Client: The target is the phosphocarrier protein HPr from Planctomycetota: MAENSLTRVVTVNNSQGLHARPAHALVNLTSQYDCDIEIIRDGEAVDGKSILAILTLGAEQGIQLTLRATGRDADDALEALEEQFAKGFGENGDEAQEQESQTSG

The starting minibinder is: SNYLSKEEVIRRAEEATGRLLELLGNGAPAKARILRRALSILKSAAENSSPAMFYLLAAEFFQIVPRLAREYAEEKAQ

Computed backbone of the complex, before any changes:
């Protein structure tokens, strides 16, 4: 009986790479899901629920990572992570423009 | 809290790193790389990050060390 694992390939879009702030946001997200999550760079997998483990990847802007999730929430977790990687976990220069969409009115 | 200064946290992290690296020897190069990078990141955070971020990373560091040691011991107990 093999447990199904799901994978997605994502790209680091943060200009300063996957440093402490986006890594913290990443773990805040992954901690909400009932599944095992690994982040893989060049065949080395780290725990996707540990900020410091993620930082040891040294993932700079433009680096591709494979996300692997196993468990009940795996698909939901990967979909949420893919979205956050695409928008740099809210850190890219577009963050200020998204804040402007909060106009009252 | 103020119980441990950044200097004392780093001293303890360095001691834990050294002991685990001796245990690993050449038998777990990936674990050794992770451990050395984790220590380097923590030391950089002491100078370049807010105190809150530093102590968050310190807490993570002290969870990584025993986990790596346990994983290594389990691999050897084949």
């Amino acid at each position: 009986m093999a447990e199904n694992s799901l994978t997605r390939v994502v790209t680091v879009n943060n200009s300063q790479g996957l440093h402490a702030r986006p890594a913290h946001a990443l773990v805040n997200l992954t901690s909400q899901y009932d599944c095992d999550i690994e982040i893989i760079r060049d065949g080395e997998a780290v725990d996707g629920k540990s900020i410091l483990a993620i930082l040891t990847l040294g993932a700079e802007q433009g680096i591709q990572l494979t996300l692997r999730a196993t468990g009940r929430d795996a698909d939901d977790a990967l979909e949420a992570l893919e979205e956050q990687f695409a928008k740099g976990f809210g850190e890219n220069g577009d963050e200020a423009q998204e804040q402007e969409s909060q106009t009252s009115g | 809290s103020n119980y441990l200064s950044k200097e004392e946290v780093i001293r303890r992290a360095e001691e834990a790193t050294g002991r685990l690296l001796e245990l690993l020897g050449n038998g777990a190069p990936a674990k050794a790389r992770i451990l050395r990078r984790a220590l380097s990141i923590l030391k950089s955070a002491a100078e370049n990050s807010s105190p809150a971020m530093f102590y968050l990373l310190a807490a993570e560091f002290f969870q990584i060390v025993p986990r790596l040691a346990r994983e290594y011991a389990e691999e050897k107990a084949q």

Consultant: Every structure and binding outcome here is predicted by computation, and none is measured.

Client: What happens when the binder's Glu60 changes to Leu?

Consultant: Predicted binding is improved. On helix 3, Glu60 hydrogen-bonds to the target's Ser50 and lies against Ser50, Ile51 and Leu52. Leucine keeps only the Leu52 contact. Removing a charge beside hydrophobic residues may help, though the contacts alone don't explain the gain. This mutant becomes the parent, on which further changes are made.

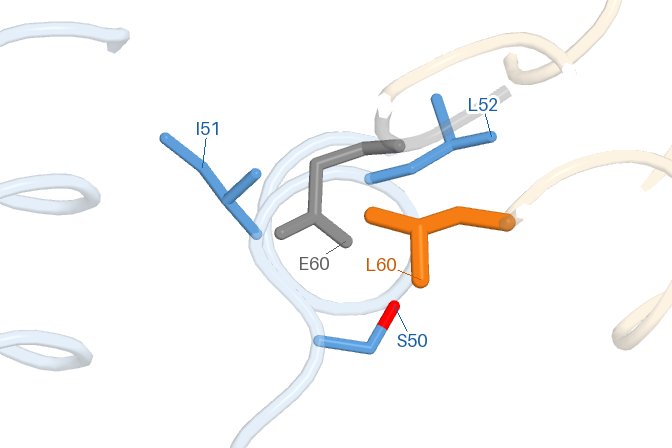
Glu60 to Leu beside target Ser50, Ile51 and Leu52, with the old side chain gray, the new one orange and target residues blue. These views use one predicted model apiece and draw its polar contacts as dashes; the text goes by what most predictions agree on, which may be fewer bonds.

Client: What about Ile34 to Lys together with Arg37 to Leu?

Consultant: The pair is expected to hurt badly. Both sit on helix 2, where Ile34 touches the target's Glu44 and Thr56, and Arg37 hydrogen-bonds to the target backbone at Thr56 and Leu57. The mutant has no reliable bound model. Leucine removes a positive charge near the target's Arg41 but cannot make those hydrogen bonds. That may be costly, although either change could be responsible.

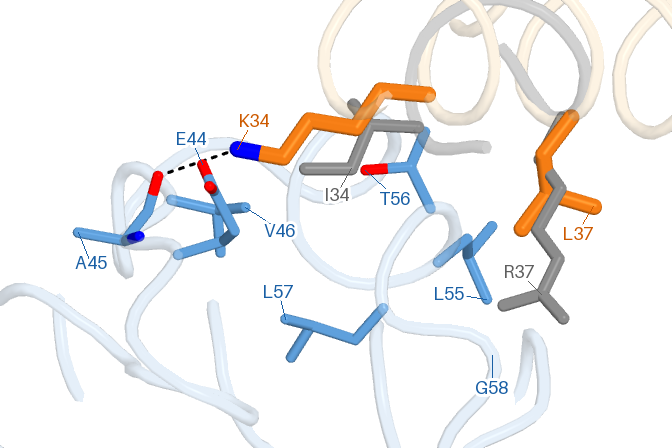
Ile34 to Lys and Arg37 to Leu near target Glu44, Thr56 and Leu57.

Client: How does Ala38 to Gln fare?

Consultant: Predicted binding is greatly reduced. The methyl group of Ala38, on helix 2, rests against the target's Leu52, and with glutamine the binder cannot be placed with confidence. A longer, polar side chain probably fits poorly in this close hydrophobic contact.

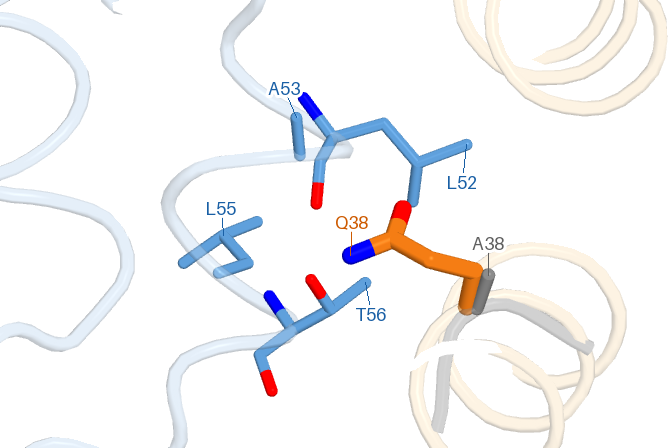
Ala38 to Gln, overlaid on the parent's pose, with target Leu52, Ala53, Leu55 and Thr56.

Client: And Arg37 to Tyr with Phe61 to Trp?

Consultant: They reduce predicted binding sharply, leaving no convincing complex. In the parent, Arg37 bonds to the target backbone, and Phe61 on helix 3 meets the target's Leu52. Tyrosine may fail to reproduce those bonds, or tryptophan may crowd Leu52; this mutant cannot separate the two.

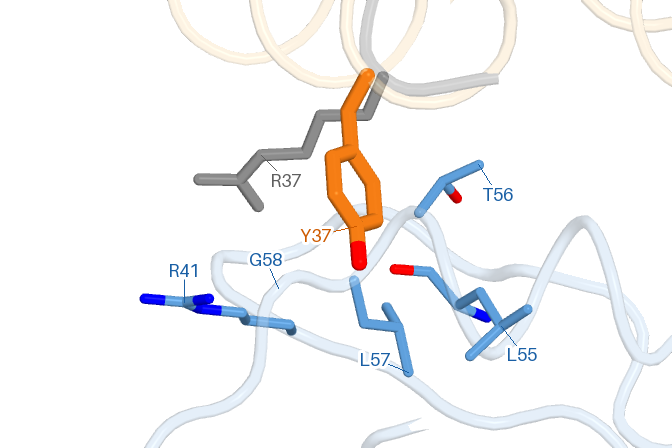
Arg37 to Tyr, overlaid on the parent's pose, with target Arg41, Thr56 and Leu57.

Client: What do Lys31 to Tyr and Ala38 to Met do together?

Consultant: They are expected to hurt a great deal. Lys31, on helix 2, forms a salt bridge with the target's Glu44, which tyrosine cannot keep. Methionine adds bulk where Ala38 meets the target's Leu52. Either could explain why the mutant lacks a dependable binding arrangement.

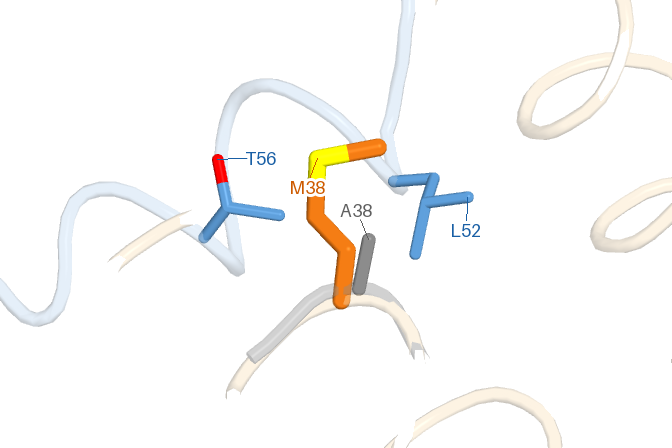
Ala38 to Met, overlaid on the parent's pose, with target Leu52 and Thr56.

Client: What about Lys31 to Met alone?

Consultant: Predicted binding is strongly reduced, and the binder's placement becomes uncertain. Methionine has roughly lysine's reach but no charge, so losing the salt bridge to the target's Glu44 plausibly contributes.

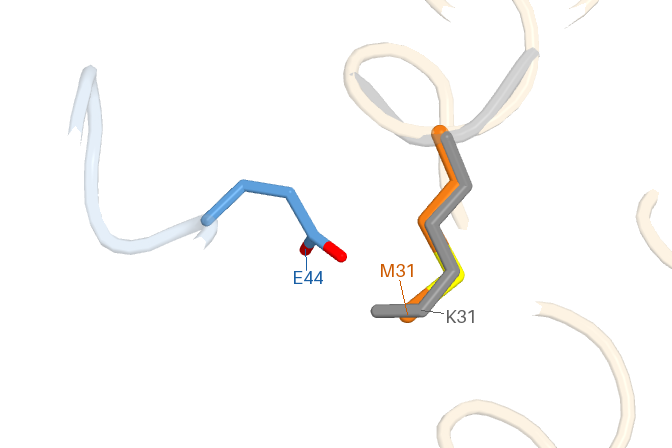
Lys31 to Met, overlaid on the parent's pose, with target Glu44.

Client: How about the binder's Leu57 to Ile?

Consultant: That is expected to hurt. Both side chains reach the target's Leu52 from helix 3, so no lost contact accounts for it. Isoleucine branches closer to the backbone, which may suit the helix or the local packing less well.

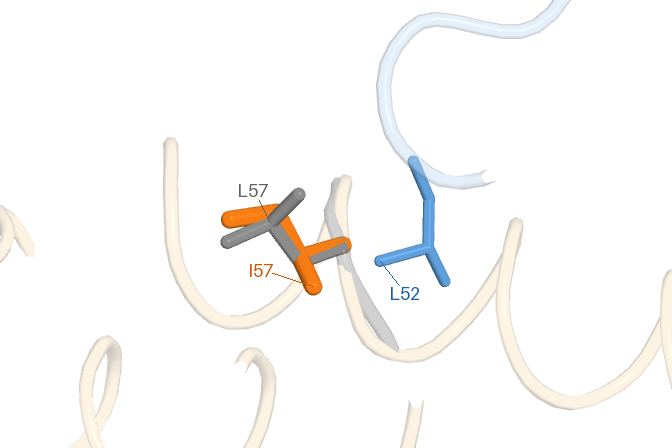
Leu57 to Ile beside target Leu52, with the parent overlaid on the mutant's pose.

Client: And Lys31 to Arg?

Consultant: Predicted binding is reduced by a wide margin, with no trustworthy bound structure. Arginine could in principle pair with the target's Glu44 as lysine does, so positive charge alone is insufficient. Taken with the methionine mutant, this suggests that lysine's shape and charge both matter.

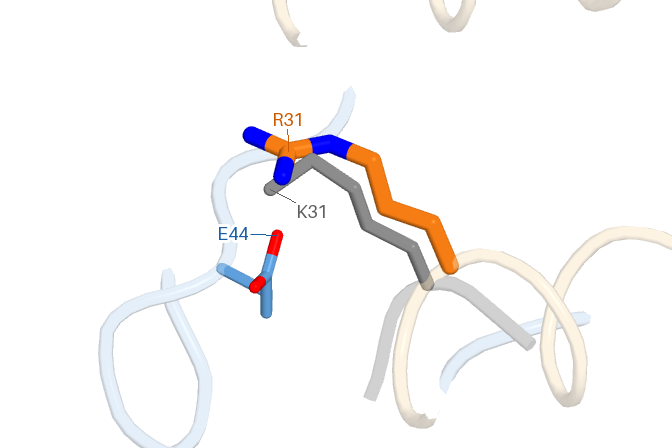
Lys31 to Arg beside target Glu44.

Client: What does Ala38 to Trp do?

Consultant: It is expected to hurt severely. Alanine's contact with the target's Leu52 gives way to an uncertain complex. Tryptophan is largely hydrophobic, but its rings probably need far more room than this position offers.

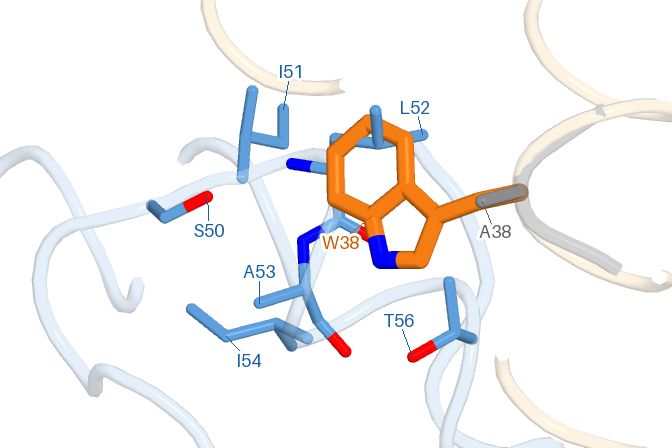
Ala38 to Trp, overlaid on the parent's pose, with target Leu52, Ala53 and Thr56.

Client: And the binder's Leu57 to Gln?

Consultant: Predicted binding is much reduced, and no reliable docking emerges. Glutamine would put a polar amide where leucine covers the target's Leu52. Since isoleucine costs less, hydrophobic character seems to matter most here, with shape refining the fit.

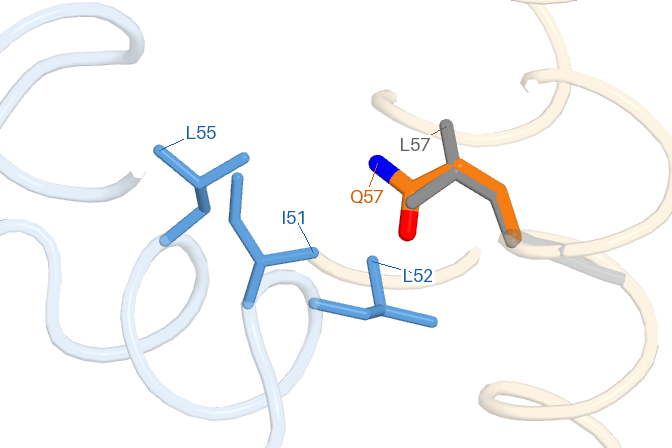
Leu57 to Gln, overlaid on the parent's pose, with target Ile51, Leu52 and Leu55.

Client: What happens with Arg33 to Asn?

Consultant: Predicted binding is reduced. Arg33, on helix 2, pairs with the target's Glu44 in the starting design, but has no consistent target contact in the parent, and neither does asparagine. The contacts leave this unexplained; lost positive charge or asparagine's low helix preference might contribute.

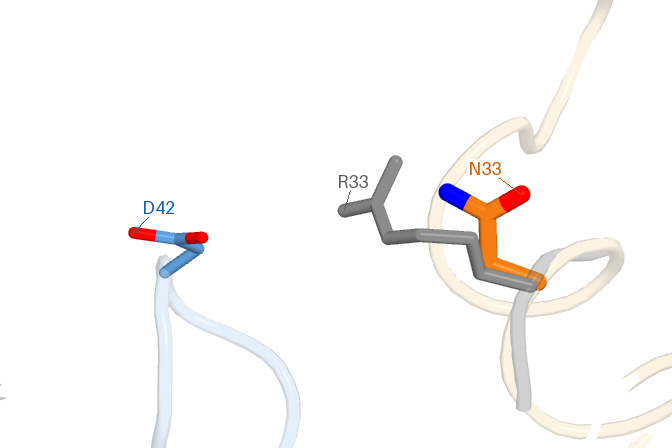
Arg33 to Asn with target Asp42.

Client: How does Ile34 to Arg fare?

Consultant: This change is expected to help. Arginine keeps isoleucine's contacts with the target's Glu44 and Thr56 and adds a salt bridge to Glu44. Its long chain apparently preserves the packing while delivering a complementary charge. Nearby, the binder's Arg37 gains contact with the target's Gly58, while its Ile41 loses contact with Thr56. This mutant is the new parent, carrying Arg34 and Leu60.

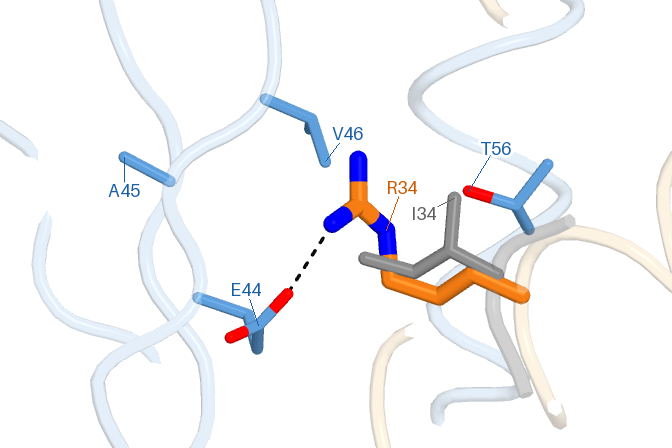
Ile34 to Arg beside target Glu44, Ala45, Val46 and Thr56.

Client: What about Ile41 to Lys?

Consultant: Predicted binding is heavily reduced. Ile41, on helix 2, nestles against the target's Leu52 and Leu55, whereas the mutant has no well-defined bound position. Burying a charge against two leucines is probably costly.

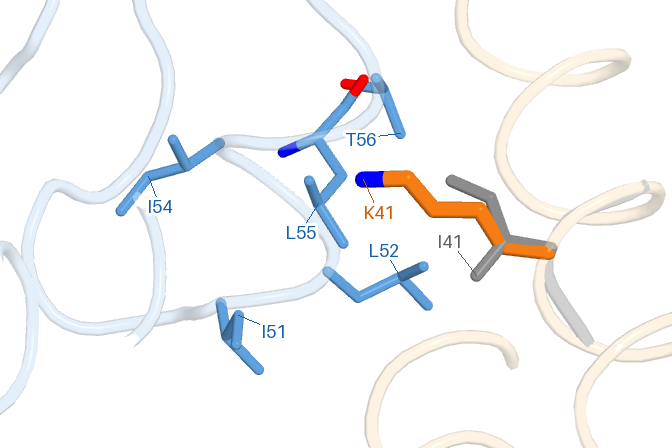
Ile41 to Lys, overlaid on the parent's pose, with target Leu52, Leu55 and Thr56.

Client: And Glu15 to Arg?

Consultant: Predicted binding is essentially unchanged. Neither side chain at this helix 1 position makes lasting contact with the target, which likely explains why reversing the charge matters so little. The parent keeps Glu15.

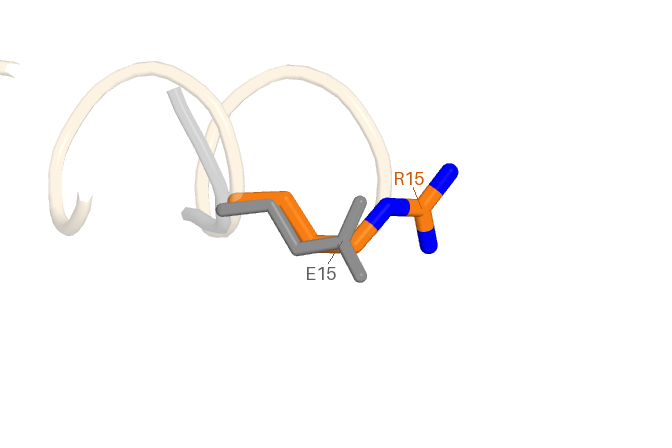
Glu15 to Arg, with no target residue near enough to draw.

Client: What comes of Leu23 to Glu together with Leu60 to Glu?

Consultant: Predicted binding is improved, and both changes enter the parent. Position 23, on helix 1, has no stable target contact before or after. Leu60 touches only the target's Leu52, while the restored glutamate lies against Ser50, Ile51 and Leu52, hydrogen-bonding to Ser50 and the backbone of the other two. The binder's Leu57 also gains contact with the target's Ile51.

A carboxylate suits the exposed backbone NH groups at the start of a helix, which may explain the gain. However, leucine is preferred at 60 in the starting design, and Arg34 and Glu23 are now present, so neither change can take sole credit.

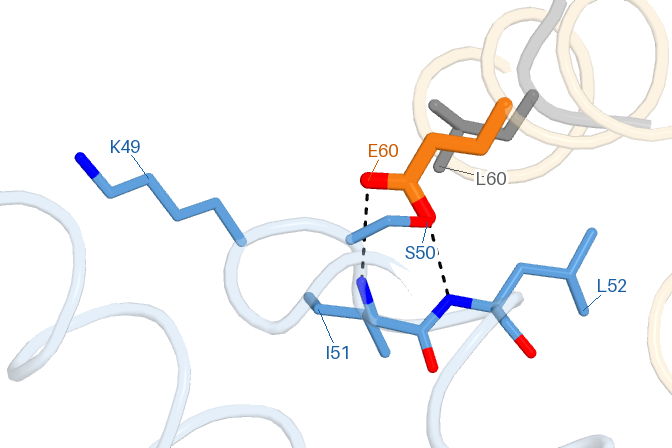
Leu60 to Glu beside target Lys49, Ser50, Ile51 and Leu52.

Client: How about Ala59 to Arg?

Consultant: It leaves predicted binding about the same. Although it neighbors Glu60 on helix 3, position 59 does not consistently engage the target with either side chain. The change is not kept.

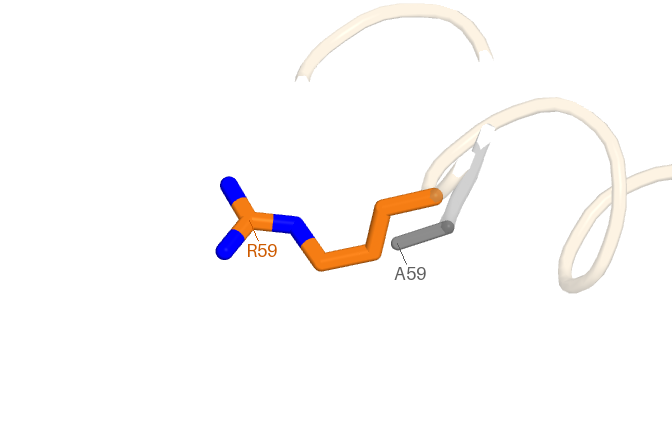
Ala59 to Arg, with no target residue within drawing range.

Client: And Ala38 to Ser?

Consultant: Serine is expected to hurt greatly. It still touches the target's Leu52, but the binder's Ala30 and Arg34 stop packing against the target's Glu44, and Lys31 loses its salt bridge. The binder's Ile41, Met53 and Leu56 gain contacts with the target's Thr56, His24 and Ile51, respectively, without making up the loss. Even one added hydroxyl seems enough to shift the interface.

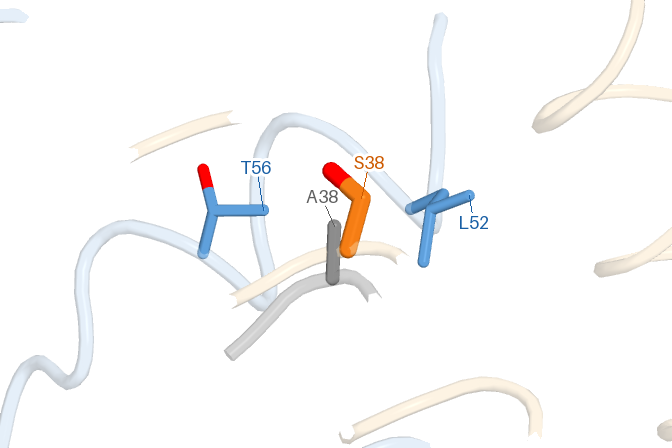
Ala38 to Ser beside target Leu52 and Thr56.

Client: What does Met53 to Lys do?

Consultant: It reduces predicted binding. Either side chain only grazes the target's His24 from helix 3, but in the mutant the binder's Leu57 loses its contacts with the target's Ile51 and Leu52. The cost may therefore be indirect, through loosened packing nearby.

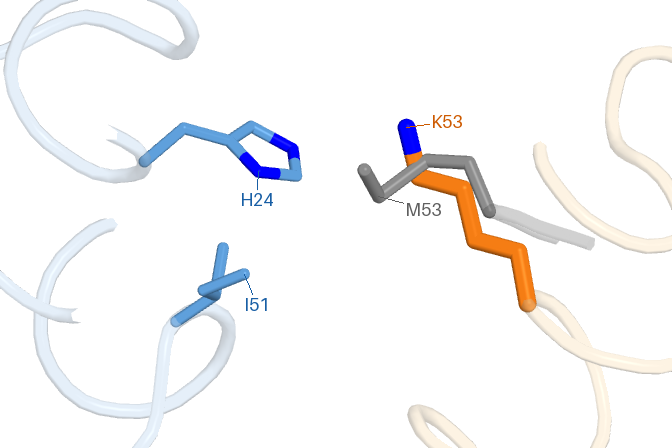
Met53 to Lys near target His24 and Ile51.

Client: Which design is best overall?

Consultant: It carries Leu23 to Glu and Ile34 to Arg, with position 60 back at its original glutamate. Its modelled interface is confident, and predicted binding is greatly improved over the start. Its sequence is: SNYLSKEEVIRRAEEATGRLLEELGNGAPAKARRLRRALSILKSAAENSSPAMFYLLAAEFFQIVPRLAREYAEEKAQ

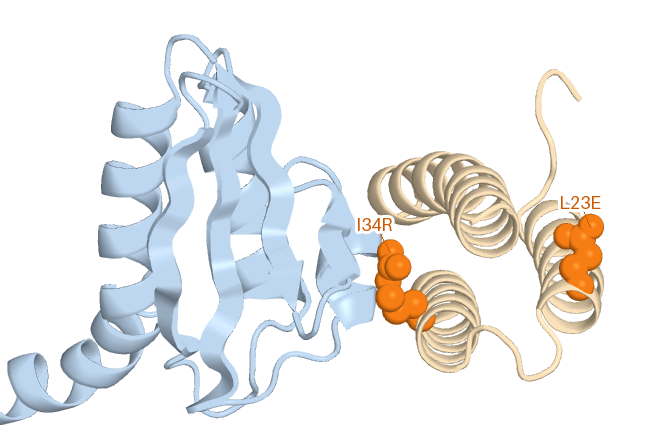
The final complex, with the target pale blue, the binder pale orange and side chains that differ from the start as orange spheres.

Client: So what does this target want from a binder?

Consultant: The predictions favor a close hydrophobic fit around the target's Leu52, supplied by the binder's Ala38, Ile41, Leu57, Phe61 and Ile64. Position 38 does best with tiny, nonpolar alanine, 41 with a hydrophobic side chain, and 57 with leucine. Phe61 and Ile64 are supported by their contacts, as neither is changed alone.

Around that core, they favor specific polar partners. The binder's Lys31 and Arg34 pair with the target's Glu44, and its Arg34 and Arg37 hydrogen-bond to the target's Thr56. Its Arg67 forms a salt bridge with the target's Glu38. Glu60 bonds to the target's stretch from Ser50 to Leu52 in the best design, though its merit relative to leucine may depend on the rest of the sequence.

The predictions argue against bulk or polarity at binder position 38, lysine at 41 or 53, glutamine or isoleucine at 57, and asparagine at 33. They also disfavor replacing Lys31, even with arginine. Positions 15 and 59, outside the interface, accept arginine with little expected effect on binding.